# Shaping a minibinder interface against a DUF3052 protein

The target is a bacterial DUF3052 domain-containing protein.

Target sequence: MQTAGYSGTPLAKKLGIKAGFKVMLVNAPEYYPDLFTDLPPDIVFVNDAHQLKDLIHIFVDDKAGYLAQLPLIKTQIVQNGSIWVSWPKKASKIKTDITEDVIRNYALQTGLVDVKVCAVNEVWSALKLVIRLADRK

Starting binder sequence: GIKTVTMKAVPYDDNGPDEDPRDEYYQFSNVPATTLEDAIYLMAEVIDEEGIYYLEITATDEDGNETTYYFLVFVKENGEPGDFDVTYEEVDN

Here is the predicted structure of the unmutated complex.
């Protein structure tokens, strides 16, 4: 396990995962837990659409899947929560029609804004989406 | 006056700005802002790691004219986790 990206910051801190968070994973790789050296205690993994999550981390490798999922998961975060969308790096050689620009452009249409990019590992990049500060209730 | 901004903040150190920032950066694309100071504070609200950042702001006015500005942004935790003091200075490209 290793840190990725410029800062060397451990992944849970990069993603903003904090103790007690309710987290939903969508299509996450089976090794997702192994990505962390710094996972905080008392994380609750939830899939119930009726529970609001602090953080959702979705992995996508095709555009159609992303377009279908984003509007649904947007309704499932708390107002100061985040959605991380991971897609394959070009260097991973995973065939995909999804790119950072596709993710951003559709997110903006749904009322989310992108605010941060980081690497998850050598395969996956991640883009952080949040509800605009002005739109939060 | 300014109508929208597109901006990106990349890590900055003794070697200058991170020249391949695709792996780690902060950004806003085409968001409303009326002043450069408002844009900088908007960026400061989302930066969640202490450090120095090279901030590029491309401002679009009501006529569609674009102007690009550059800043160093200094982010320091102020003793509360996740709470940051931010200062900035305009720089040349």
């Amino acid at each position: 396990m290793q840190t990725a990206g410029y800062s060397g910051t451990p992944l849970a801190k990069k993603l903003g995962i904090k103790a007690g968070f309710k987290v939903m994973l969508v299509n996450a790789p089976e090794y997702y837990p192994d990505l962390f050296t710094d996972l905080p205690p008392d994380i609750v993994f939830v899939n119930d659409a009726h529970q609001l999550k602090d953080l959702i981390h979705i992995f996508v490798d095709d555009k159609a899947g992303y377009l279908a999922q984003l509007p649904l998961i947007k309704t499932q975060i708390v107002q100061n929560g985040s959605i991380w969308v991971s897609w394959p790096k070009k260097a991973s050689k995973i065939k995909t029609d999804i790119t950072e620009d596709v993710i951003r452009n559709y997110a903006l249409q749904t009322g989310l804004v992108d605010v941060k990019v980081c690497a998850v590992n050598e395969v996956w990049s991640a883009l952080k989406l949040v509800i605009r500060l002005a739109d939060r209730k | 006056g300014i109508k929208t901004v597109t901006m990106k903040a990349v890590p900055y150190d003794d070697n200058g700005p991170d020249e391949d920032p695709r792996d780690e950066y902060y950004q806003f694309s085409n968001v409303p802002a009326t002043t450069l100071e408002d844009a900088i504070y908007l960026m400061a609200e989302v930066i969640d790691e202490e450090g120095i950042y090279y901030l590029e702001i491309t401002a679009t006015d009501e006529d569609g004219n674009e102007t690009t500005y550059y800043f160093l942004v200094f982010v320091k935790e102020n003793g509360e986790p996740g709470d940051f003091d931010v200062t900035y200075e305009e720089v040349d490209n």

All structures and outcomes here are computed predictions, and none comes from an assay.

## The second strand and its neighbors

Against the starting binder, our first parent sequence, Asp23Met/Ser29Glu is predicted to reduce affinity. In the parent, the binder's loop residue Asp23 shares a backbone hydrogen bond with target Ala119, while Ser29, on its second strand, hydrogen-bonds to target Arg104. The variant cannot be placed reliably on the target, and the effects of the two changes cannot be separated.

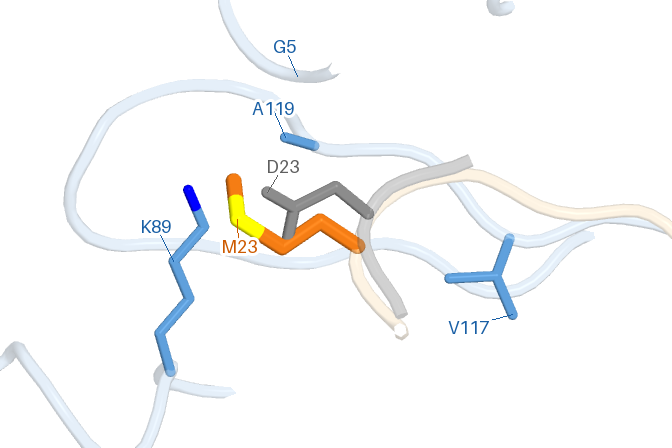
Asp23Met near target Gly5, Lys89, Val117 and Ala119, with the old side chain gray, the new one orange and target residues blue. Here and below, any dashes link polar atoms that lie close in one sampled model; only those that persist from model to model count as bonds in the text.

I'd call Tyr12Lys/Tyr25Phe neutral for predicted binding, so the parent stays. Binder Tyr12, on the first strand, only grazes target Tyr6, and lysine finds no lasting partner. On the second strand, Phe25 gives up tyrosine's hydrogen bond to target Glu100 but keeps the backbone bond and packing with target Val117, suggesting that the hydroxyl is dispensable.

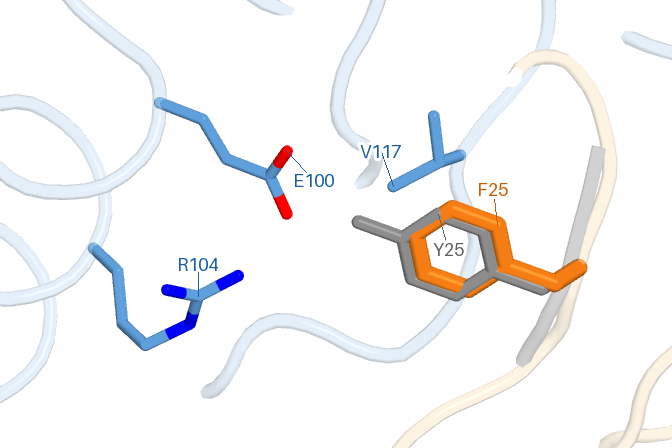
Tyr25Phe beside target Glu100, Arg104 and Val117.

Under Asp23Val alone, the interface is expected to weaken. Aspartate rests against target Ala119, whereas the valine design has no trustworthy bound arrangement to inspect. Both designs with a hydrophobic residue at binder position 23 fare worse, which hints that this loop prefers a small polar side chain there.

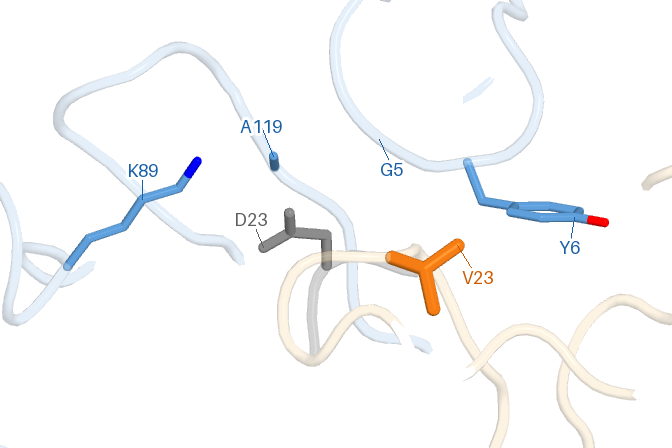
Asp23Val laid onto the earlier design's pose, with target Gly5, Tyr6, Lys89 and Ala119.

In the modelled complex, Phe28Leu/Ser29Asn enhances affinity, and this design becomes the parent sequence. Binder Phe28 lies against target Val113 and Val115, while the smaller leucine just brushes Val115. Next along the strand, Asn29 trades serine's hydrogen bond to target Arg104 for light contact with target Arg104 and Asp114. These sparser contacts do not explain the gain, and neither change can take the credit alone.

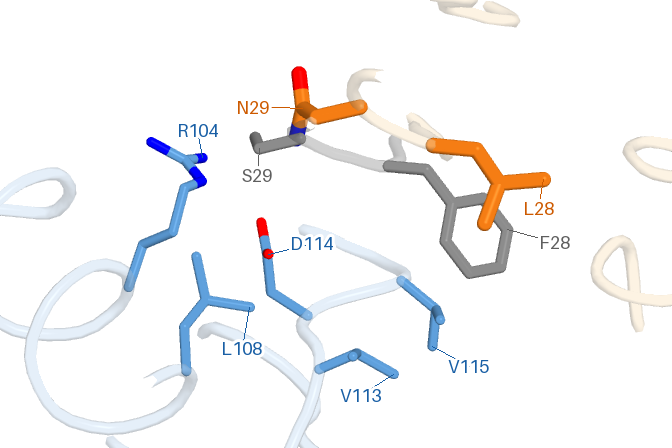
Phe28Leu/Ser29Asn facing target Arg104, Leu108, Val113, Asp114 and Val115.

## The loops and the target's lysines

I'd call Glu49Leu a winner for predicted binding, and it is carried forward. In the loop after the binder's first helix, Glu49 forms a salt bridge with target Lys116. Leucine instead leans on target Lys13, and binder Asp23 gains contact with target Gly5. Lysine has a long hydrocarbon stem, and covering it may be worth more here than an ion pair that competes with water.

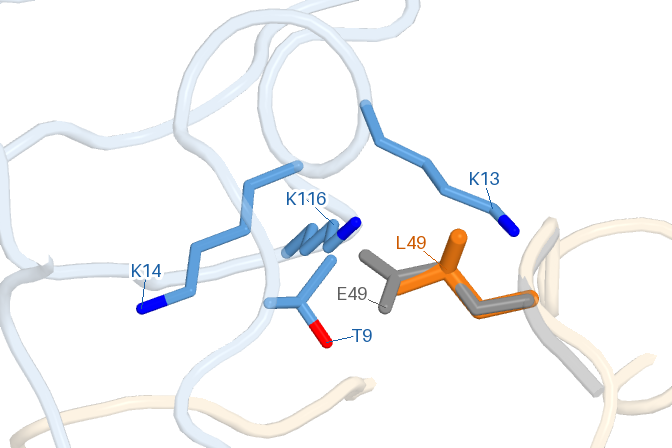
Glu49Leu among target Thr9, Lys13, Lys14 and Lys116.

Under Glu80Ser, the computed interface becomes neither stronger nor weaker. Neither side chain at this binder loop position holds a contact with the target, which probably explains the indifference. The parent keeps Glu80.

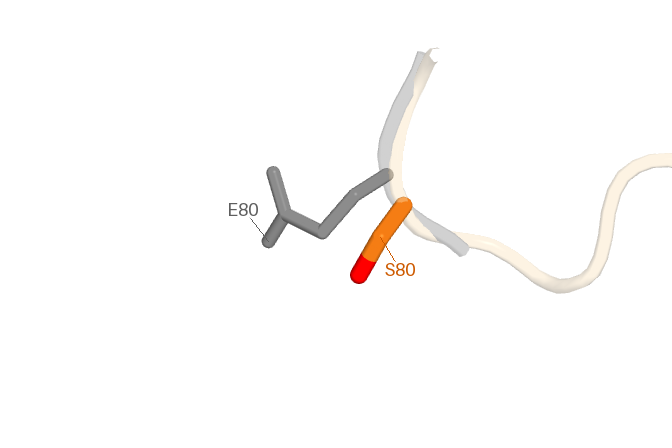
Glu80Ser, with no target residue near enough to draw.

The Glu24Asp/Val31Ala design is predicted to be affinity-neutral and is not adopted. Binder Glu24, just before the second strand, hydrogen-bonds to target Ser7 and touches target Lys14. The shorter aspartate forms a salt bridge with that lysine, meets target Cys118 and bonds to the backbone of target Ala119. Binder Asp23 loses its own bond to that alanine, so gains and losses may cancel. Strand position 31 stays out of contact either way.

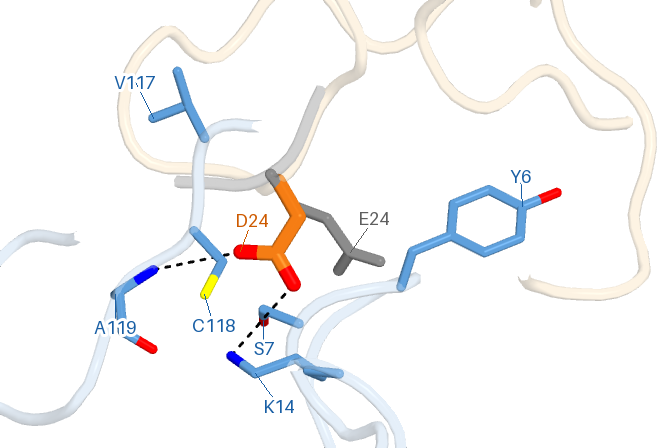
Glu24Asp with target Ser7, Lys14, Cys118 and Ala119.

I'd call Asp48Thr a loser for modelled binding. Binder Asp48, in the loop after the helix, pairs with both Lys116 and Lys128 of the target, and uncharged threonine hardly reaches either. Binder Glu24 picks up a salt bridge to target Lys116, but apparently cannot replace an acid seated between the two lysines.

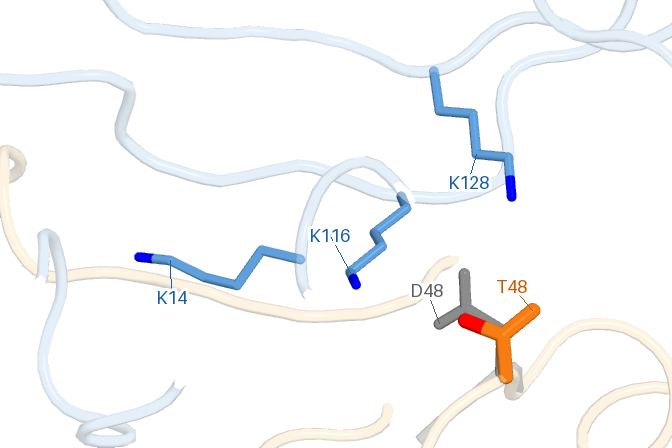
Asp48Thr near target Lys14, Lys116 and Lys128.

Under Arg22Asp, the interface is predicted to strengthen, and the change joins the parent sequence. Arginine at this binder loop position only skims target Val117. Aspartate forms a salt bridge with target Lys89 and settles against target Ala119, taking over the backbone bond from binder Asp23, which now bonds to the backbone of target Ser7. Reversing the charge plausibly lets the loop sit more snugly beside the lysine.

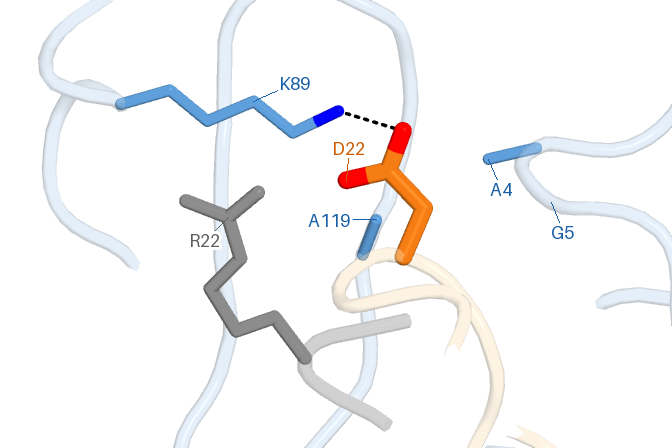
Arg22Asp, with the old binder laid onto the new pose, near target Ala4, Gly5, Lys89 and Ala119.

For the bound complex, Asp22Tyr/Leu49Ser sharply reduces computed affinity. Binder Tyr22 loses the salt bridge to target Lys89 and the backbone bond to target Ala119, while Ser49 keeps only a trace of leucine's contact with target Lys13. Two previously helpful residues go at once, so either or both may account for the drop.

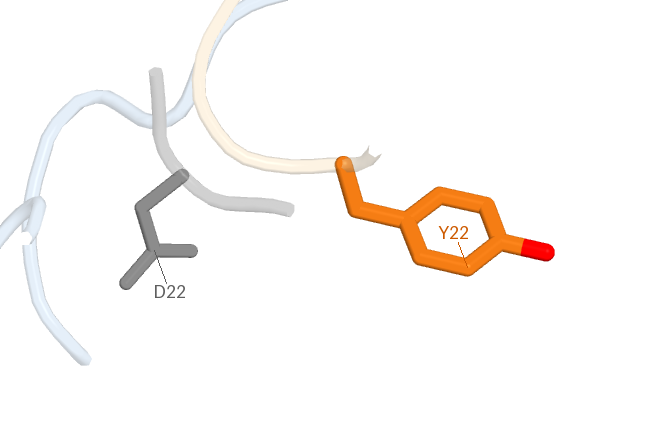
Asp22Tyr, with the old binder laid onto the new pose and no target residue close enough to draw.

## The strand pairing and its flanking acids

I'd expect Glu24Asp/Gln27Asn to be a loser for binding. Gln27, on the binder's second strand, hydrogen-bonds to target Glu100 and Asp114; the shorter asparagine reaches only the latter, though the backbone bond to target Val115 survives. Binder Asp24 exchanges bonds to target Ser7 and Thr9 for links to target Lys14 and Ala119. The binder shifts, and its Asp22 lets go of target Lys89 and Ala119. Since Glu24Asp appeared in a neutral design, suspicion falls on Gln27Asn, but that earlier parent lacked Asp22.

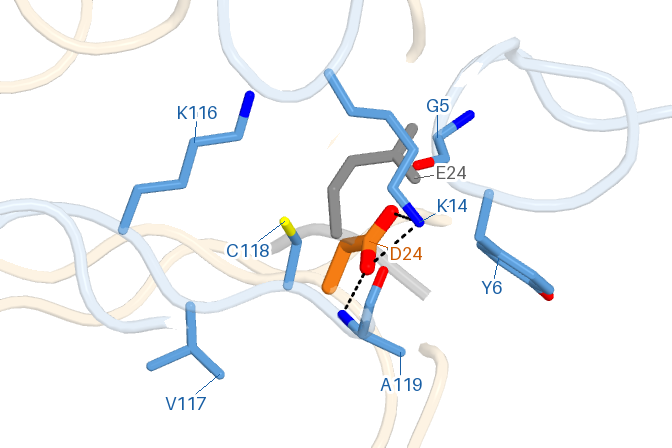
Glu24Asp alongside target Lys14, Lys116, Cys118 and Ala119.

Under Asp48Glu, the predicted interface becomes much weaker. Glutamate keeps the salt bridges to target Lys116 and Lys128, although binder Leu49 comes away from target Lys13. The contacts scarcely explain so large a loss. Taken with the threonine design, it suggests that position 48 needs both the charge and the short reach of aspartate.

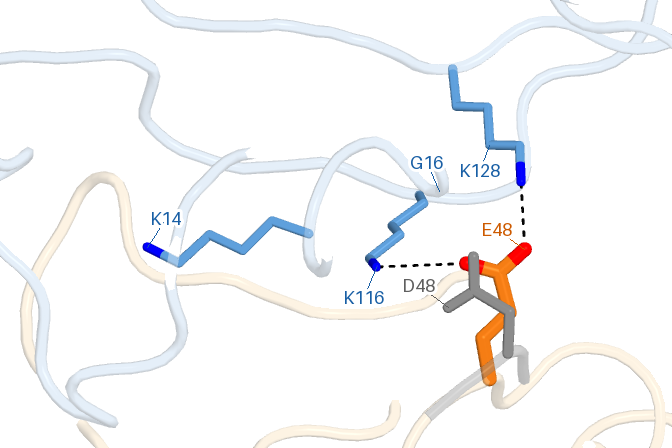
Asp48Glu beside target Lys14, Gly16, Lys116 and Lys128.

Asn29Asp is computed to be an affinity-reducing change. In the current parent, binder Asn29 hydrogen-bonds to target Asp114. Aspartate cannot donate that bond and only brushes target Arg104. The binder moves, and its Asp22 loses the salt bridge to target Lys89, perhaps because repulsion from target Asp114 disturbs the whole strand.

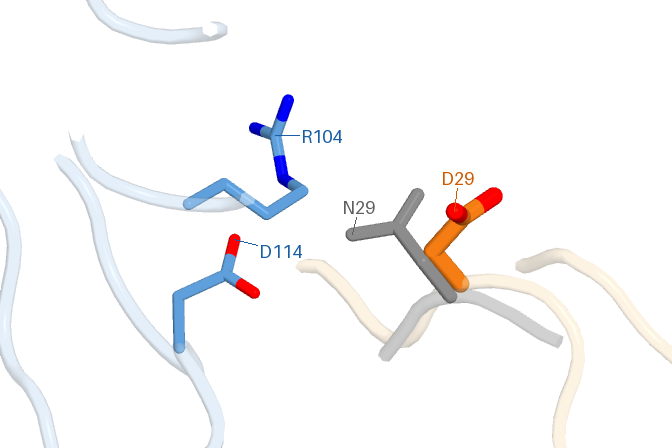
Asn29Asp with target Arg104 and Asp114.

I'd call Tyr25Phe/Tyr26Phe a heavy loser for predicted binding. In the parent's second strand, Tyr25 pairs with target Val117, and Tyr26 both lies against and hydrogen-bonds to target Lys116. Without the two hydroxyls, no dependable complex emerges. Tyr25Phe was tolerated in an earlier pair, so the Tyr26 hydroxyl is the likelier cause, though it is never tested alone.

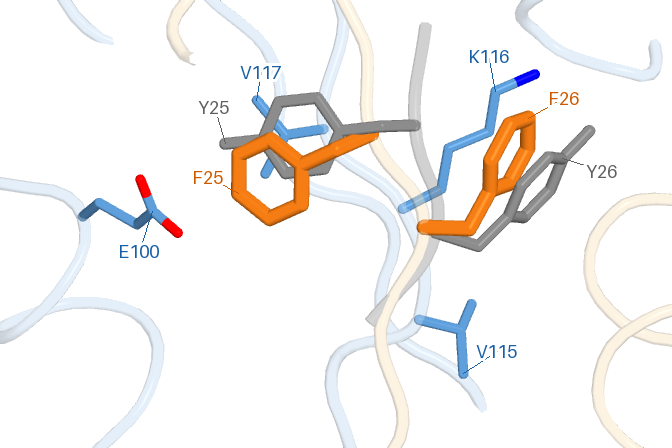
Tyr25Phe/Tyr26Phe near target Glu100, Val115, Lys116 and Val117.

Under Asn29Arg, the modelled interface weakens. Arginine drops the hydrogen bond to target Asp114 and presses against target Arg104, bringing positive charges together, and binder Asp22 again parts from target Lys89. With both an acid and a base nearby on the target, a neutral polar side chain seems to suit position 29 better than either charge.

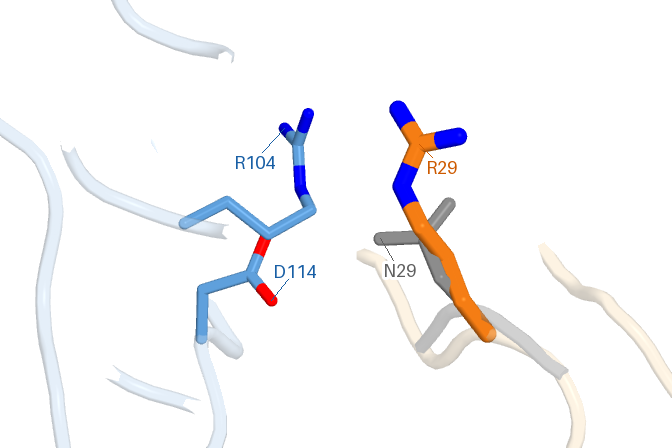
Asn29Arg facing target Arg104 and Asp114.

The Asp22Trp design is predicted to lower affinity. Tryptophan spreads from the binder loop across target Ala4, Gly5, Asn121 and Glu122, but forfeits the salt bridge to target Lys89 and the backbone bond to target Ala119. Broader contact appears to be a poor substitute for those specific polar interactions.

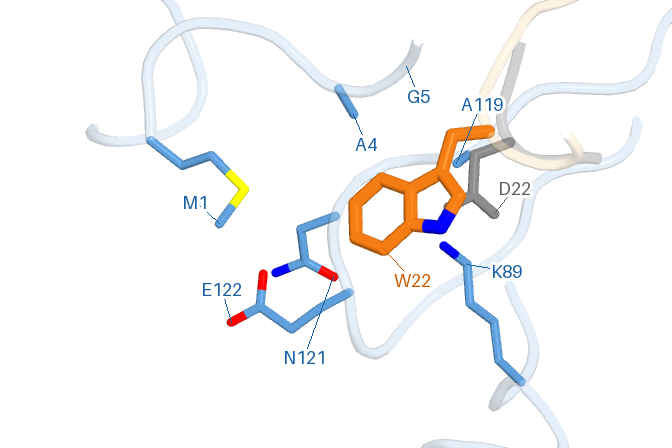
Asp22Trp among target Ala4, Gly5, Lys89, Ala119, Asn121 and Glu122.

I'd expect Glu24Asp/Gln27Arg to be a loser for binding by a wide margin. Binder Arg27 keeps the backbone bond to target Val115, but loses glutamine's bonds to target Glu100 and Asp114 and sits near the like charge of target Arg104. Binder Asp24 again bonds to target Ala119, while binder Asp22 loses its hold there and on target Lys89. Repulsion and competition within the loop may both contribute.

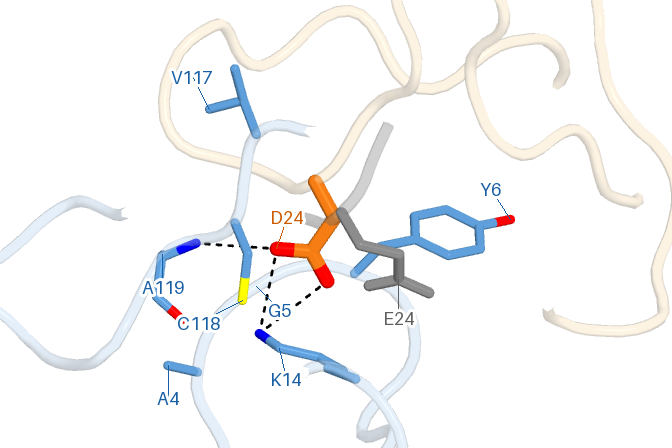
Glu24Asp near target Tyr6, Lys14, Val117, Cys118 and Ala119.

## The interface as a whole

The best design carries Arg22Asp/Phe28Leu/Ser29Asn/Glu49Leu. Its interface is modelled with confidence, and its predicted binding is far better than that of the starting binder.

Final binder sequence: GIKTVTMKAVPYDDNGPDEDPDDEYYQLNNVPATTLEDAIYLMAEVIDLEGIYYLEITATDEDGNETTYYFLVFVKENGEPGDFDVTYEEVDN

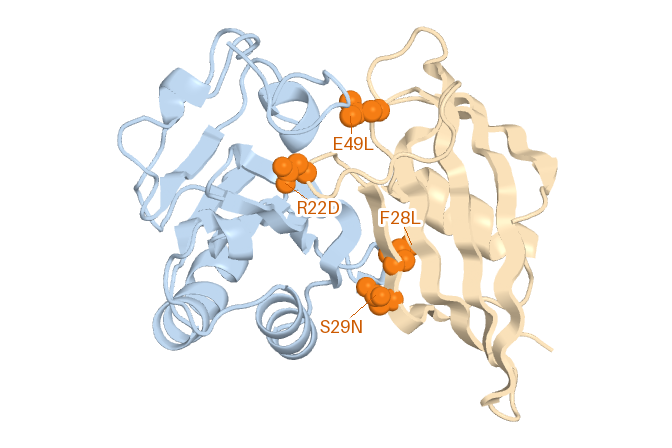
The whole final complex, with the target pale blue, the binder pale orange and side chains that differ from the start as orange spheres.

The predictions favor a binder strand whose backbone, at positions 25 and 27, pairs with target Val117 and Val115. Along it they prefer an aromatic ring at 25, tyrosine at 26 against target Lys116, glutamine at 27 spanning target Glu100 and Asp114, and a neutral polar residue at 29. Leu28 is favored together with Asn29, and Val46 on the binder's helix adds nonpolar contact with target Val115.

In the loops, the predictions favor precisely placed acids: Asp22 for target Lys89, Asp23 and Glu24 along the target's N-terminal loop, and Asp48 for target Lys116 and Lys128. Position 49 does better with leucine against target Lys13 than with another acid. They argue against bulky residues at 22, hydrophobic ones at 23, either charge at 29, lengthening or neutralizing Asp48 and, less certainly, replacing Tyr26 or Gln27.